# Changing a nanobody against a Mucilaginibacter DUF4468 protein

Our target was a DUF4468 domain-containing protein from Mucilaginibacter.

Target sequence: MMKYLYVLILLVFYNSSFAQQINGVEGLQIGKTESEVLSALKIDPSVVIDGSLKTMKFIEKNKDKVFKVIYDPLSPLVKSILDSKLDLDASLNKLYIKKCKDAVSYSIPKYEVYGTTLNNIILTFYKGSLIKILTVDSKGDNNQFLAVFESKYGEGEVNESKSVLDACGNYSLSKSNTWKTGDPDILAINVKHDYCIKEDDQPKQVIENRFVIQYSALYEAMLACAKTGETIR

Starting nanobody, numbered sequentially along the chain: QVQLQESGGGLVQAGGSLRLSCVASGRISSFTIMVWFRQAPGKERKFVAAIYDDRTSYAESVKGRFTISRDNAKNTVHLQMNSLKPEDTAVYYCHSFNLEIRPEYWGKGTQVTVSS

In silico complex, binder last:
């Protein structure tokens, strides 16, 4: 009796204390070098296009190519949403991100992972190591990946909220899934955001998923570097 | 992953002051906007003040009377409310919004009542 209870207690502690490990998705792992990650993606470095000198029209026409990019989290869409949610003065509306010389990002069209396709990937490297995996998906291209990821790791911690009114007079809806990764410095999260914008005075519903695995402390260090670098406008 | 808890509400006479606090259970990212909203009975939530990095913004109705500030060491955002008026009576909500990955978190709110 006592032996079996002790074994059962150990199994419970083992299962509850043995946190799942999430450091990436297959060949895309936090801490890997640029060469290791490009090799895992089967990307020849010679075919990577320098996207910092290209227009968005060019990039969109060449969406099947790999670009080296300067990541800017304050895209026109983000700025539009921010302006509609907050009564910001003009100085706060002019947010600038400067280039960090120790940082580089890649725009990757797709990666086969877990028997499905992960689309629209941005990989950020700081001081030669992968610190962030981001996808931005408003077309449902990653729905199968997210379903498989949730099957593998569960739902994580779920948070749902209604925000302030969007541009169409509706409450925007937010749902986040946050996973325990086994490393307090690594964040794994998906945010689904359902909101309305107006394009040319026409209402347009947007359902956007942002899936992230990042080393948060190093990402903050990279952002601090970016504030002191060359201005990007 | 972030929980927000407001405190510092209460009853105060017109012309008085209150200091609201919002404590976050997780680290506040540098891309996080911390926002105070308020909701009077029967009305929609309205923007009061926001802080992003070292920048602040205020609703016109509170400019010069309210000050938002951040204490990163304590994961805390404050709203110093001076020269309070009866129309400032509302439930005050702390809100976080990350510009990059867009998780939104709301506190449960704290009641502020300003008597004439």
């Amino acid at each position: 009796m006592m032996k079996y209870l002790y074994v059962l207690i150990l199994l419970v502690f083992y299962n509850s204390s043995f946190a799942q490990q999430i450091n990436g998705v297959e060949g895309l792992q936090i801490g890997k070098t640029e060469s290791e990650v490009l090799s895992a993606l089967k990307i020849d470095p010679s075919v990577v296009i320098d996207g910092s000198l290209k227009t968005m029209k060019f990039i969109e026409k060449n969406k099947d190519k790999v670009f080296k990019v300067i990541y800017d989290p304050l895209s026109p869409l983000v700025k539009s949403i921010l302006d509609s949610k907050l009564d910001l003065d003009a100085s706060l509306n002019k947010l600038y991100i400067k280039k960090c010389k120790d940082a580089v990002s890649y725009s990757i069209p797709k990666y086969e992972v877990y028997g499905t396709t992960l689309n629209n990937i941005i990989l950020t490297f700081y001081k030669g190591s992968l610190i962030k995996i981001l996808t931005v998906d408003s077309k449902g291209d990653n729905n199968q990946f997210l379903a498989v990821f949730e099957s593998k790791y569960g739902e994580g911690e779920v948070n749902e909220s209604k925000s302030v009114l969007d541009a169409c007079g509706n409450y925007s809806l937010s749902k986040s899934n946050t996973w325990k990764t086994g490393d307090p410095d690594i964040l794994a999260i998906n945010v689904k955001h359902d909101y309305c914008i107006k394009e040319d005075d026409q209402p347009k519903q947007v359902i956007e998923n942002r899936f992230v695995i990042q080393y948060s402390a190093l990402y903050e260090a990279m952002l601090a570097c970016a504030k002191t670098g060359e201005t990007i406008r | 992953q972030v929980q927000l808890q407001e405190s510092g509400g209460g009853l105060v006479q017109a012309g008085g002051s209150l200091r609201l606090s919002c404590v976050a259970s997780g680290r506040i990212s540098s891309f996080t906007i911390m926002v105070w909203f308020r909701q009077a009975p029967g009305k929609e939530r309205k923007f009061v003040a926001a802080i992003y990095d070292d920048r602040t913004s205020y609703a016109e109705s509170v400019k010069g009377r309210f000050t938002i500030s951040r204490d990163n060491a304590k994961n805390t955002v404050h709203l110093q409310m001076n020269s309070l008026k009866p129309e400032d009576t509302a439930v005050y909500y702390c809100h976080s919004f990350n510009l990059e990955i867009r998780p939104e978190y709301w506190g449960k709110g704290t009641q502020v009542t300003v008597s004439s």

Every structure and binding effect here was computed, not measured.

## 1. S30N, D53L and F97Y

We began with a change in each binding loop: S30N in CDR1, D53L in CDR2 and F97Y in CDR3. The starting nanobody could not be placed reliably on the target, so the old residues had no known partners.

The binder with these changes should, by prediction, bind less avidly than the parent sequence. Its position was also unresolved, leaving no contacts to explain why.

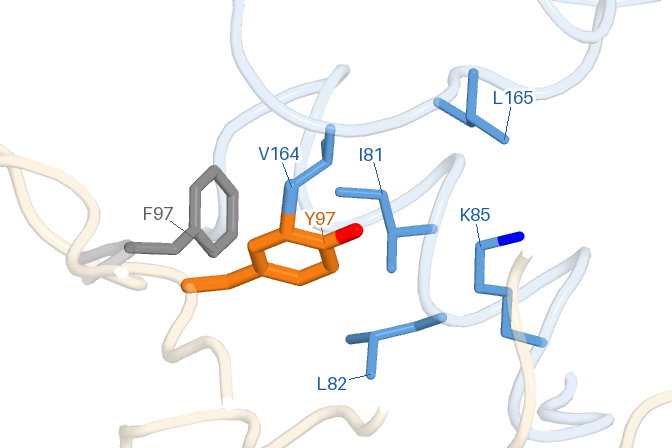
F97Y with target I81, L82 and K85; in close-ups, the old side chain is gray, the new one orange and the target's residues blue. The close-ups each come from a single predicted structure, whose polar contacts are dashed; the text goes by what most predictions agree on, which may be fewer bonds.

## 2. F31G, E100D and R102Y

Still without contacts to go on, we removed a CDR1 ring with F31G, while in CDR3, E100D shortened an acid and R102Y replaced a positive charge with a ring.

One would expect this candidate to bind more weakly than the parent sequence, though with some doubt. No dependable binding mode emerged.

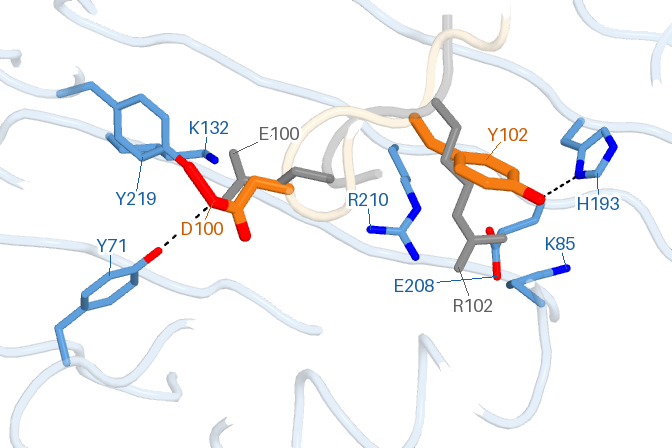
E100D and R102Y with target Y71, K132, E208 and R210.

## 3. E100R

Next, E100R alone reversed the charge of a CDR3 residue whose partners were unknown.

After E100R, the binder was predicted to bind more loosely. The complex remained uncertain, but the result hinted that a positive charge suited this position less than an acid.

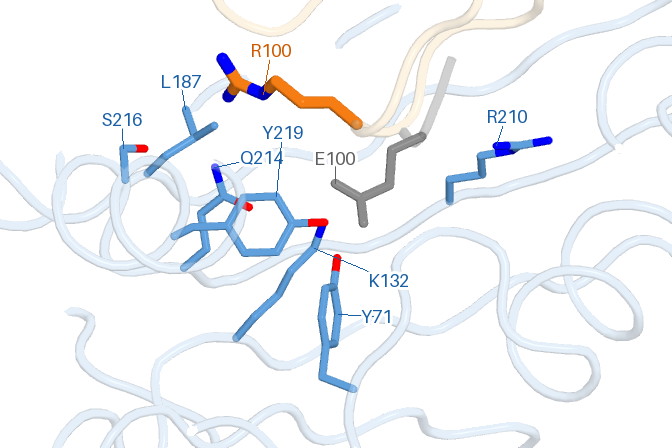
E100R with target Y71, K132, R210 and Y219.

## 4. D53S, L99F and Y105I

Here D53S removed a CDR2 charge, while L99F added a ring to CDR3 and Y105I took one away. None of the old residues had established contacts.

This candidate was expected to bind less avidly than the parent sequence. Without a trustworthy structure, we could not tell which change mattered.

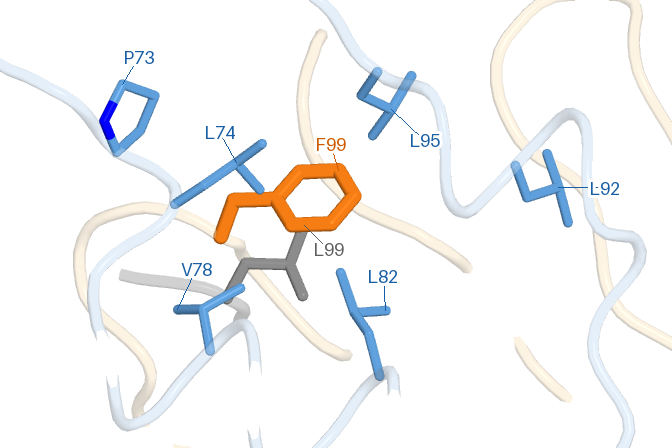
L99F with target L74, V78, L82 and L92.

## 5. R55P, E100F and P103S

R55P put a proline into CDR2, while in CDR3, E100F traded an acid for a ring and P103S removed a proline. We had no partners for the original residues.

One would expect weaker binding than with the parent sequence. Prolines restrict the backbone, so loop shapes may have changed, but the candidate's placement was too uncertain to say.

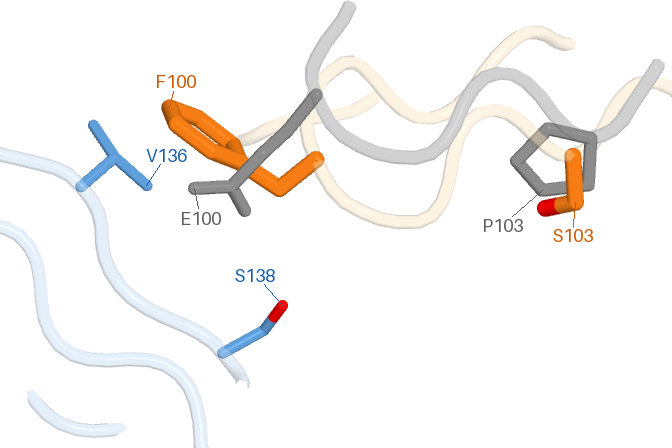
E100F and P103S with target V136 and S138, the old binder overlaid on the new pose.

## 6. Y52F and I101F

Y52F removed a hydroxyl from CDR2, and I101F enlarged a hydrophobic side chain in CDR3. Neither old residue had a defined place on the target.

After these changes, the binder was predicted to hold on more loosely. Again, there was no reliable interface to interpret.

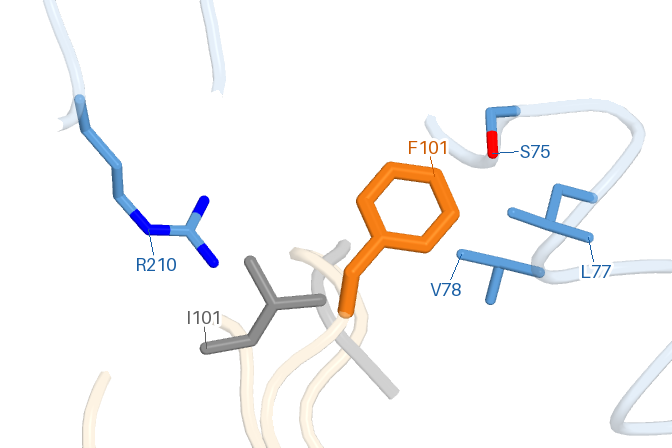
I101F with target S75, L77, V78 and R210, the old binder overlaid on the new pose.

## 7. S57P and E104G

S57P constrained the CDR2 backbone, and E104G removed an acid while freeing the CDR3 backbone. What the old residues touched was unknown.

The binder with this pair should, as modelled, bind less avidly than the parent sequence. Its orientation stayed unsettled, so the cause remained open.

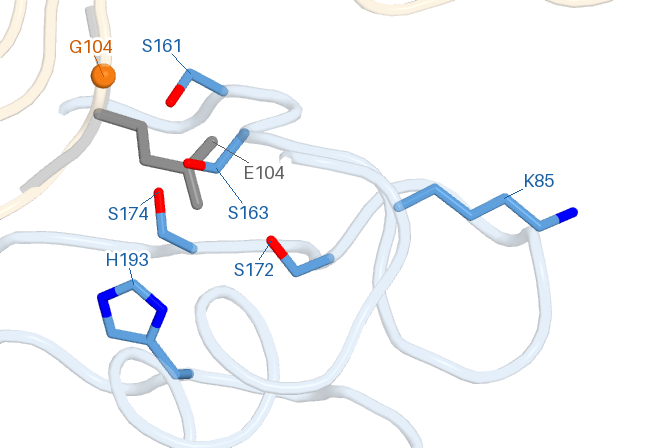
E104G with target S163, S174 and H193.

## 8. I33V, R55A and E100D

This candidate shortened a side chain in each loop, all without known partners: I33V in CDR1, R55A in CDR2 and E100D in CDR3.

One would expect it to bind more tightly than the parent sequence, and we carried all three changes forward.

Now we had a credible complex. Binder V33 rested against target L86, and A55 grazed target S91. Binder D100 formed a salt bridge with target K132, hydrogen-bonded to Y71 and Y219, and lay against P73. A lysine and tyrosine hydroxyls are natural partners for a carboxylate. Still, E100D had also appeared in candidate 2, so we could not credit it alone.

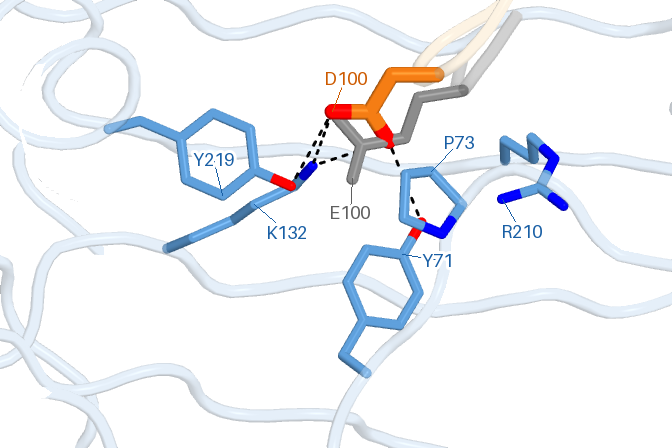
E100D with target Y71, P73, K132 and Y219.

## 9. F31L

F31L replaced a CDR1 ring that sat against target P73, I97 and L223.

After F31L, the binder was predicted to bind far tighter, and this became the parent sequence.

The leucine kept target P73 and L223 but let go of I97. Elsewhere, binder R27 gained a salt bridge to target D185, and binder R102 left target V78. The smaller, more flexible side chain may have let the loop settle against this hydrophobic patch, although the contacts hardly explained so large a gain.

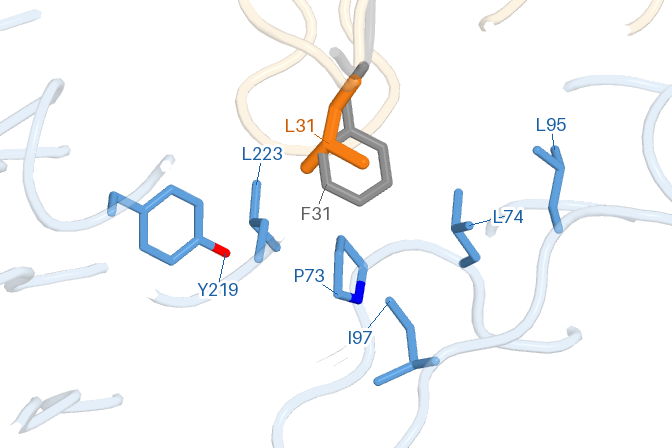
F31L with target P73, I97 and L223.

## 10. F97Y and L99I

In CDR3, F97Y added a hydroxyl to a ring that only brushed target L86. L99I reshaped a side chain lying against target L74 and L82.

The binder with both was expected to bind about as avidly as the parent sequence, which we kept.

Binder Y97 now met target L82, I99 retained the old partners, and binder I101 reached target I189. The patch apparently tolerated these similar side chains, and extra contacts brought no clear predicted benefit.

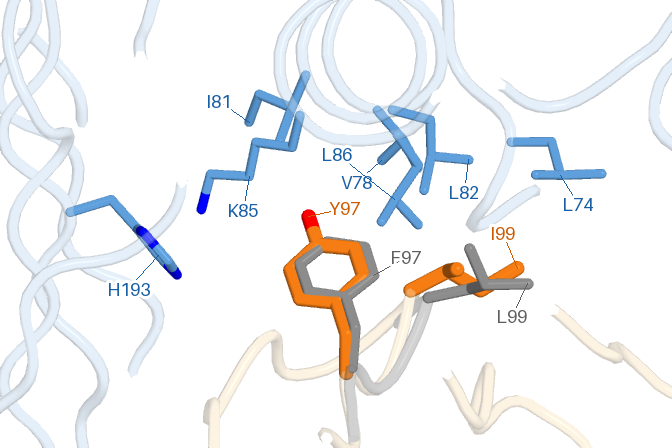
F97Y and L99I with target L74, L82 and L86.

## 11. L99I and P103V

L99I returned, this time with P103V. In CDR3, L99 touched target L74 and L82, while P103 lay on the strand residues I189 and V191.

One would expect this candidate to bind more tightly than the parent sequence, and both changes stayed.

Both positions kept their partners. Binder Y52 gained target L92 and binder I101 gained target I189, while the binder's R27 salt bridge disappeared. Valine may have preserved the hydrophobic contact while relaxing proline's backbone constraint, but we never saw P103V alone.

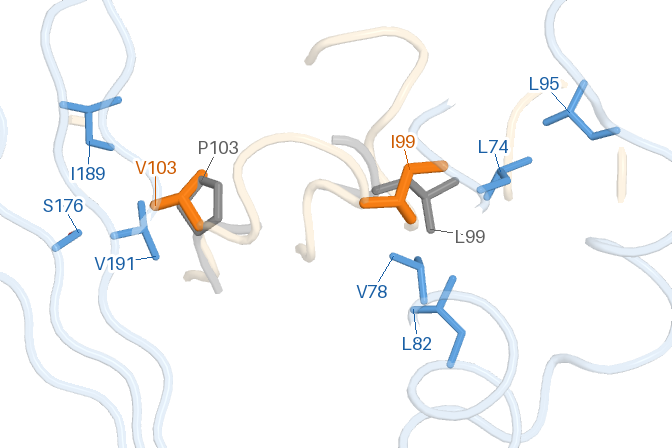
L99I and P103V with target L74, L82, I189 and V191.

## 12. F97Y

Now F97Y came by itself, at a ring that rested on target L82 and L86.

After F97Y, the binder was predicted to bind about as before, so we kept phenylalanine.

The tyrosine only skimmed target L86 and H193. Binder F47 lost target L88, and binder D100 no longer nestled against target Y71. The hydroxyl seemed tolerated but found no hydrogen-bonding partner.

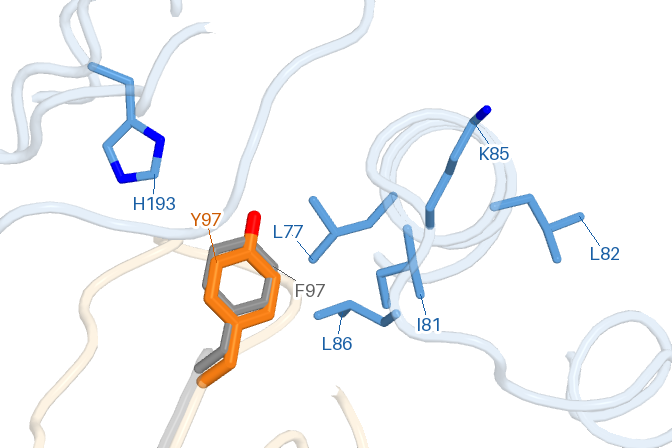
F97Y with target L82, L86 and H193.

## 13. A55V and I101K

A55V enlarged a CDR2 residue that just reached target S91. I101K put a charge in CDR3, where isoleucine covered target I189 and V212.

This candidate should, by prediction, bind far less avidly than the parent sequence.

It could no longer be placed with confidence. A lysine on that hydrophobic patch, near target K132 and R210, was a plausible cause, though A55V may have contributed.

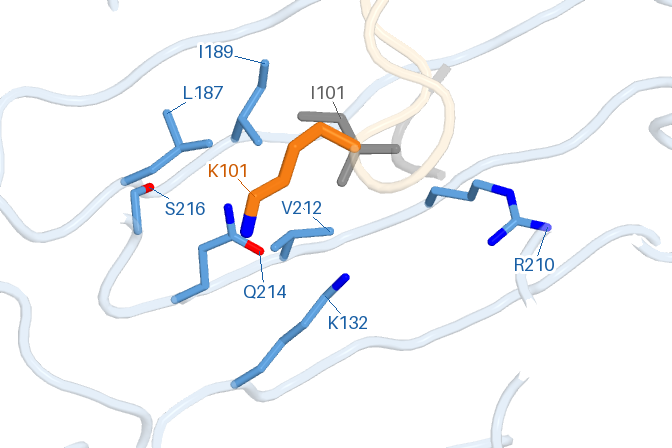
I101K with target K132, I189, R210 and V212, the variant overlaid on the earlier design's pose.

## 14. F97Y, D100T and V103I

F97Y, D100T and V103I all fell in CDR3. Binder F97 touched target L82 and L86, and V103 touched target I189 and V191. Binder D100 held target K132, Y71 and Y219, with a backbone hydrogen bond to R210.

One would expect this candidate to bind more weakly than the parent sequence.

Binder I103 kept the same partners, Y97 only grazed target S84, and T100 retained just the backbone bond. Several hydrophobic contacts also rearranged. Since F97Y alone had been neutral, losing the carboxylate's salt bridge and hydrogen bonds seemed the likeliest explanation.

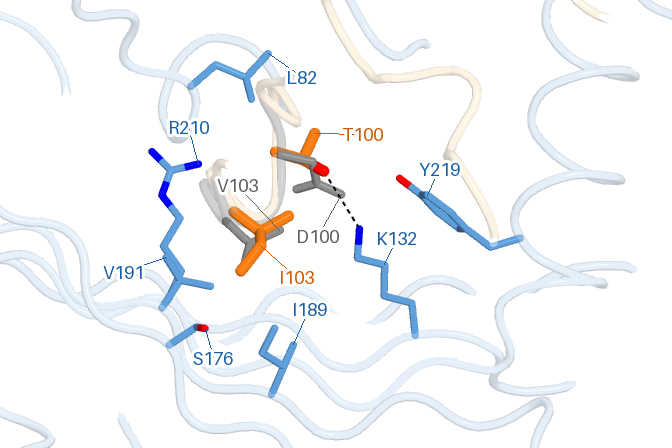
D100T and V103I with target K132, I189, V191, R210 and Y219.

## 15. V35L and I101E

V35L lengthened a CDR1 residue touching target L86. I101E placed an acid where the CDR3 isoleucine met target I189 and V212.

After these changes, the binder was predicted to bind more loosely.

Binder L35 kept target L86. E101 instead met target L187 and hydrogen-bonded to Q214, while binder D100 gained a salt bridge to target R210. The new polar contacts apparently did not repay the lost hydrophobic ones. With candidate 13, this suggested that neither charge suited position 101, though neither was tested alone.

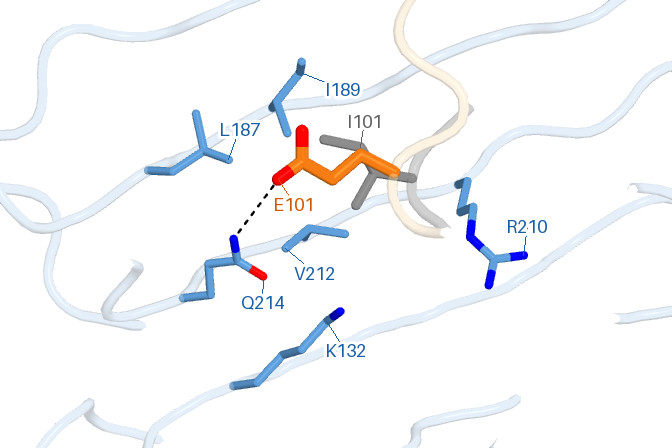
I101E with target L187, I189, V212 and Q214.

## 16. S57W, D100G and Y105L

S57W replaced a CDR2 serine hydrogen-bonded to the backbone of target D87. In CDR3, D100G removed the acid holding target K132, Y71 and Y219, and Y105L replaced a ring lying on target N159.

The binder with these changes should, as modelled, bind far less avidly than the parent sequence.

The nanobody shifted. Binder W57 met target S91 and L92, but G100 scarcely reached target R210, and L105 had no lasting partner. Binder I101 and V103 both left target I189. Losing the acid probably mattered again, although we could not separate the three changes.

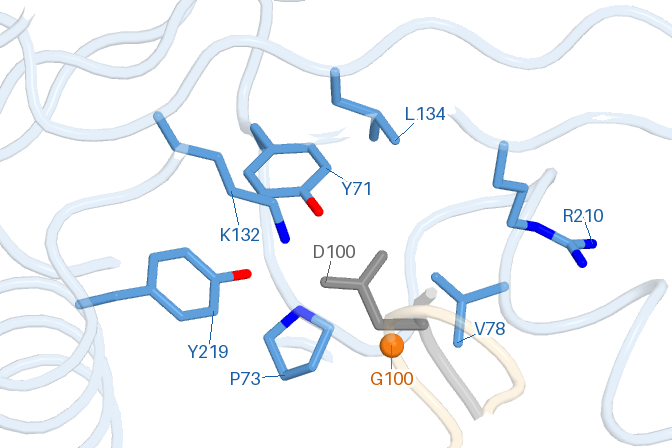
D100G with target Y71, K132, R210 and Y219.

## 17. Y52F and H95I

Y52F removed the hydroxyl from a CDR2 ring touching target L92 and L95. H95I replaced a CDR3 histidine that brushed target L86.

One would expect this candidate to bind more tightly than the parent sequence, and we kept both changes.

The nanobody repositioned, with F52 against target L88, S91 and L92, and I95 just reaching target L77. Binder V35, F37 and E44 gained target I81, L77 and L165, respectively, while a few other contacts lapsed. Less polar side chains may have suited this leucine-rich surface. Y52F had also been in candidate 6, which fared worse, so context probably mattered.

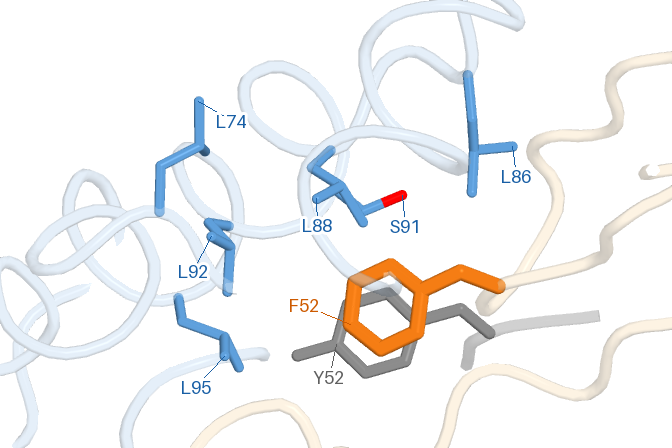
Y52F with target L88, S91, L92 and L95.

## What this target wants from a binder

Candidate 17 was the best overall, predicted to bind far better than the start and with a confidently modelled interface. It carried F31L, I33V, Y52F, R55A, H95I, L99I, E100D and P103V.

Final sequence: QVQLQESGGGLVQAGGSLRLSCVASGRISSLTVMVWFRQAPGKERKFVAAIFDDATSYAESVKGRFTISRDNAKNTVHLQMNSLKPEDTAVYYCISFNIDIRVEYWGKGTQVTVSS

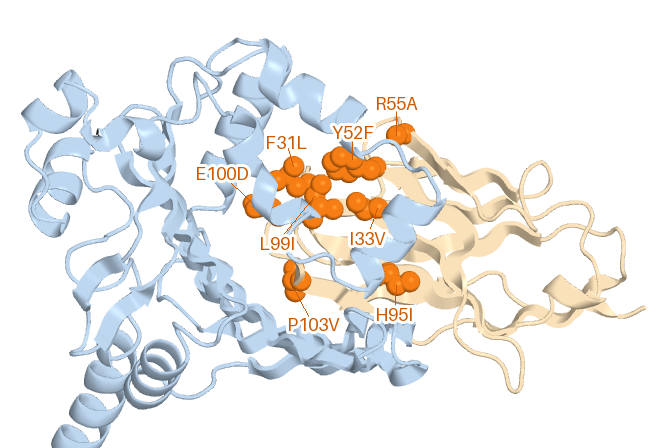
The final complex, with the target pale blue, the binder pale orange and side chains that differ from the start as orange spheres.

The predictions favored hydrophobic side chains against the target's helices. Leucine at binder position 31, beside target L95 and L223, gave the clearest predicted gain from a single change. Binder V33, V35 and F97 gathered around target I81, while F52 and I99 met target L92. Against the target's strands, the predictions favored branched aliphatic residues: binder I101 on V212, and binder V103 on I189 and V191.

They also favored aspartate at binder position 100, paired with target K132 and Y219. Binder D53 and D54 formed further salt bridges with target K94, as did binder R102 with target E208, though none of these was tested alone.

What should we avoid? Candidates that removed the acid at binder position 100 or put a charge at 101 were all predicted to bind more weakly, mostly alongside other changes. A hydroxyl on the ring at 97 offered no predicted gain.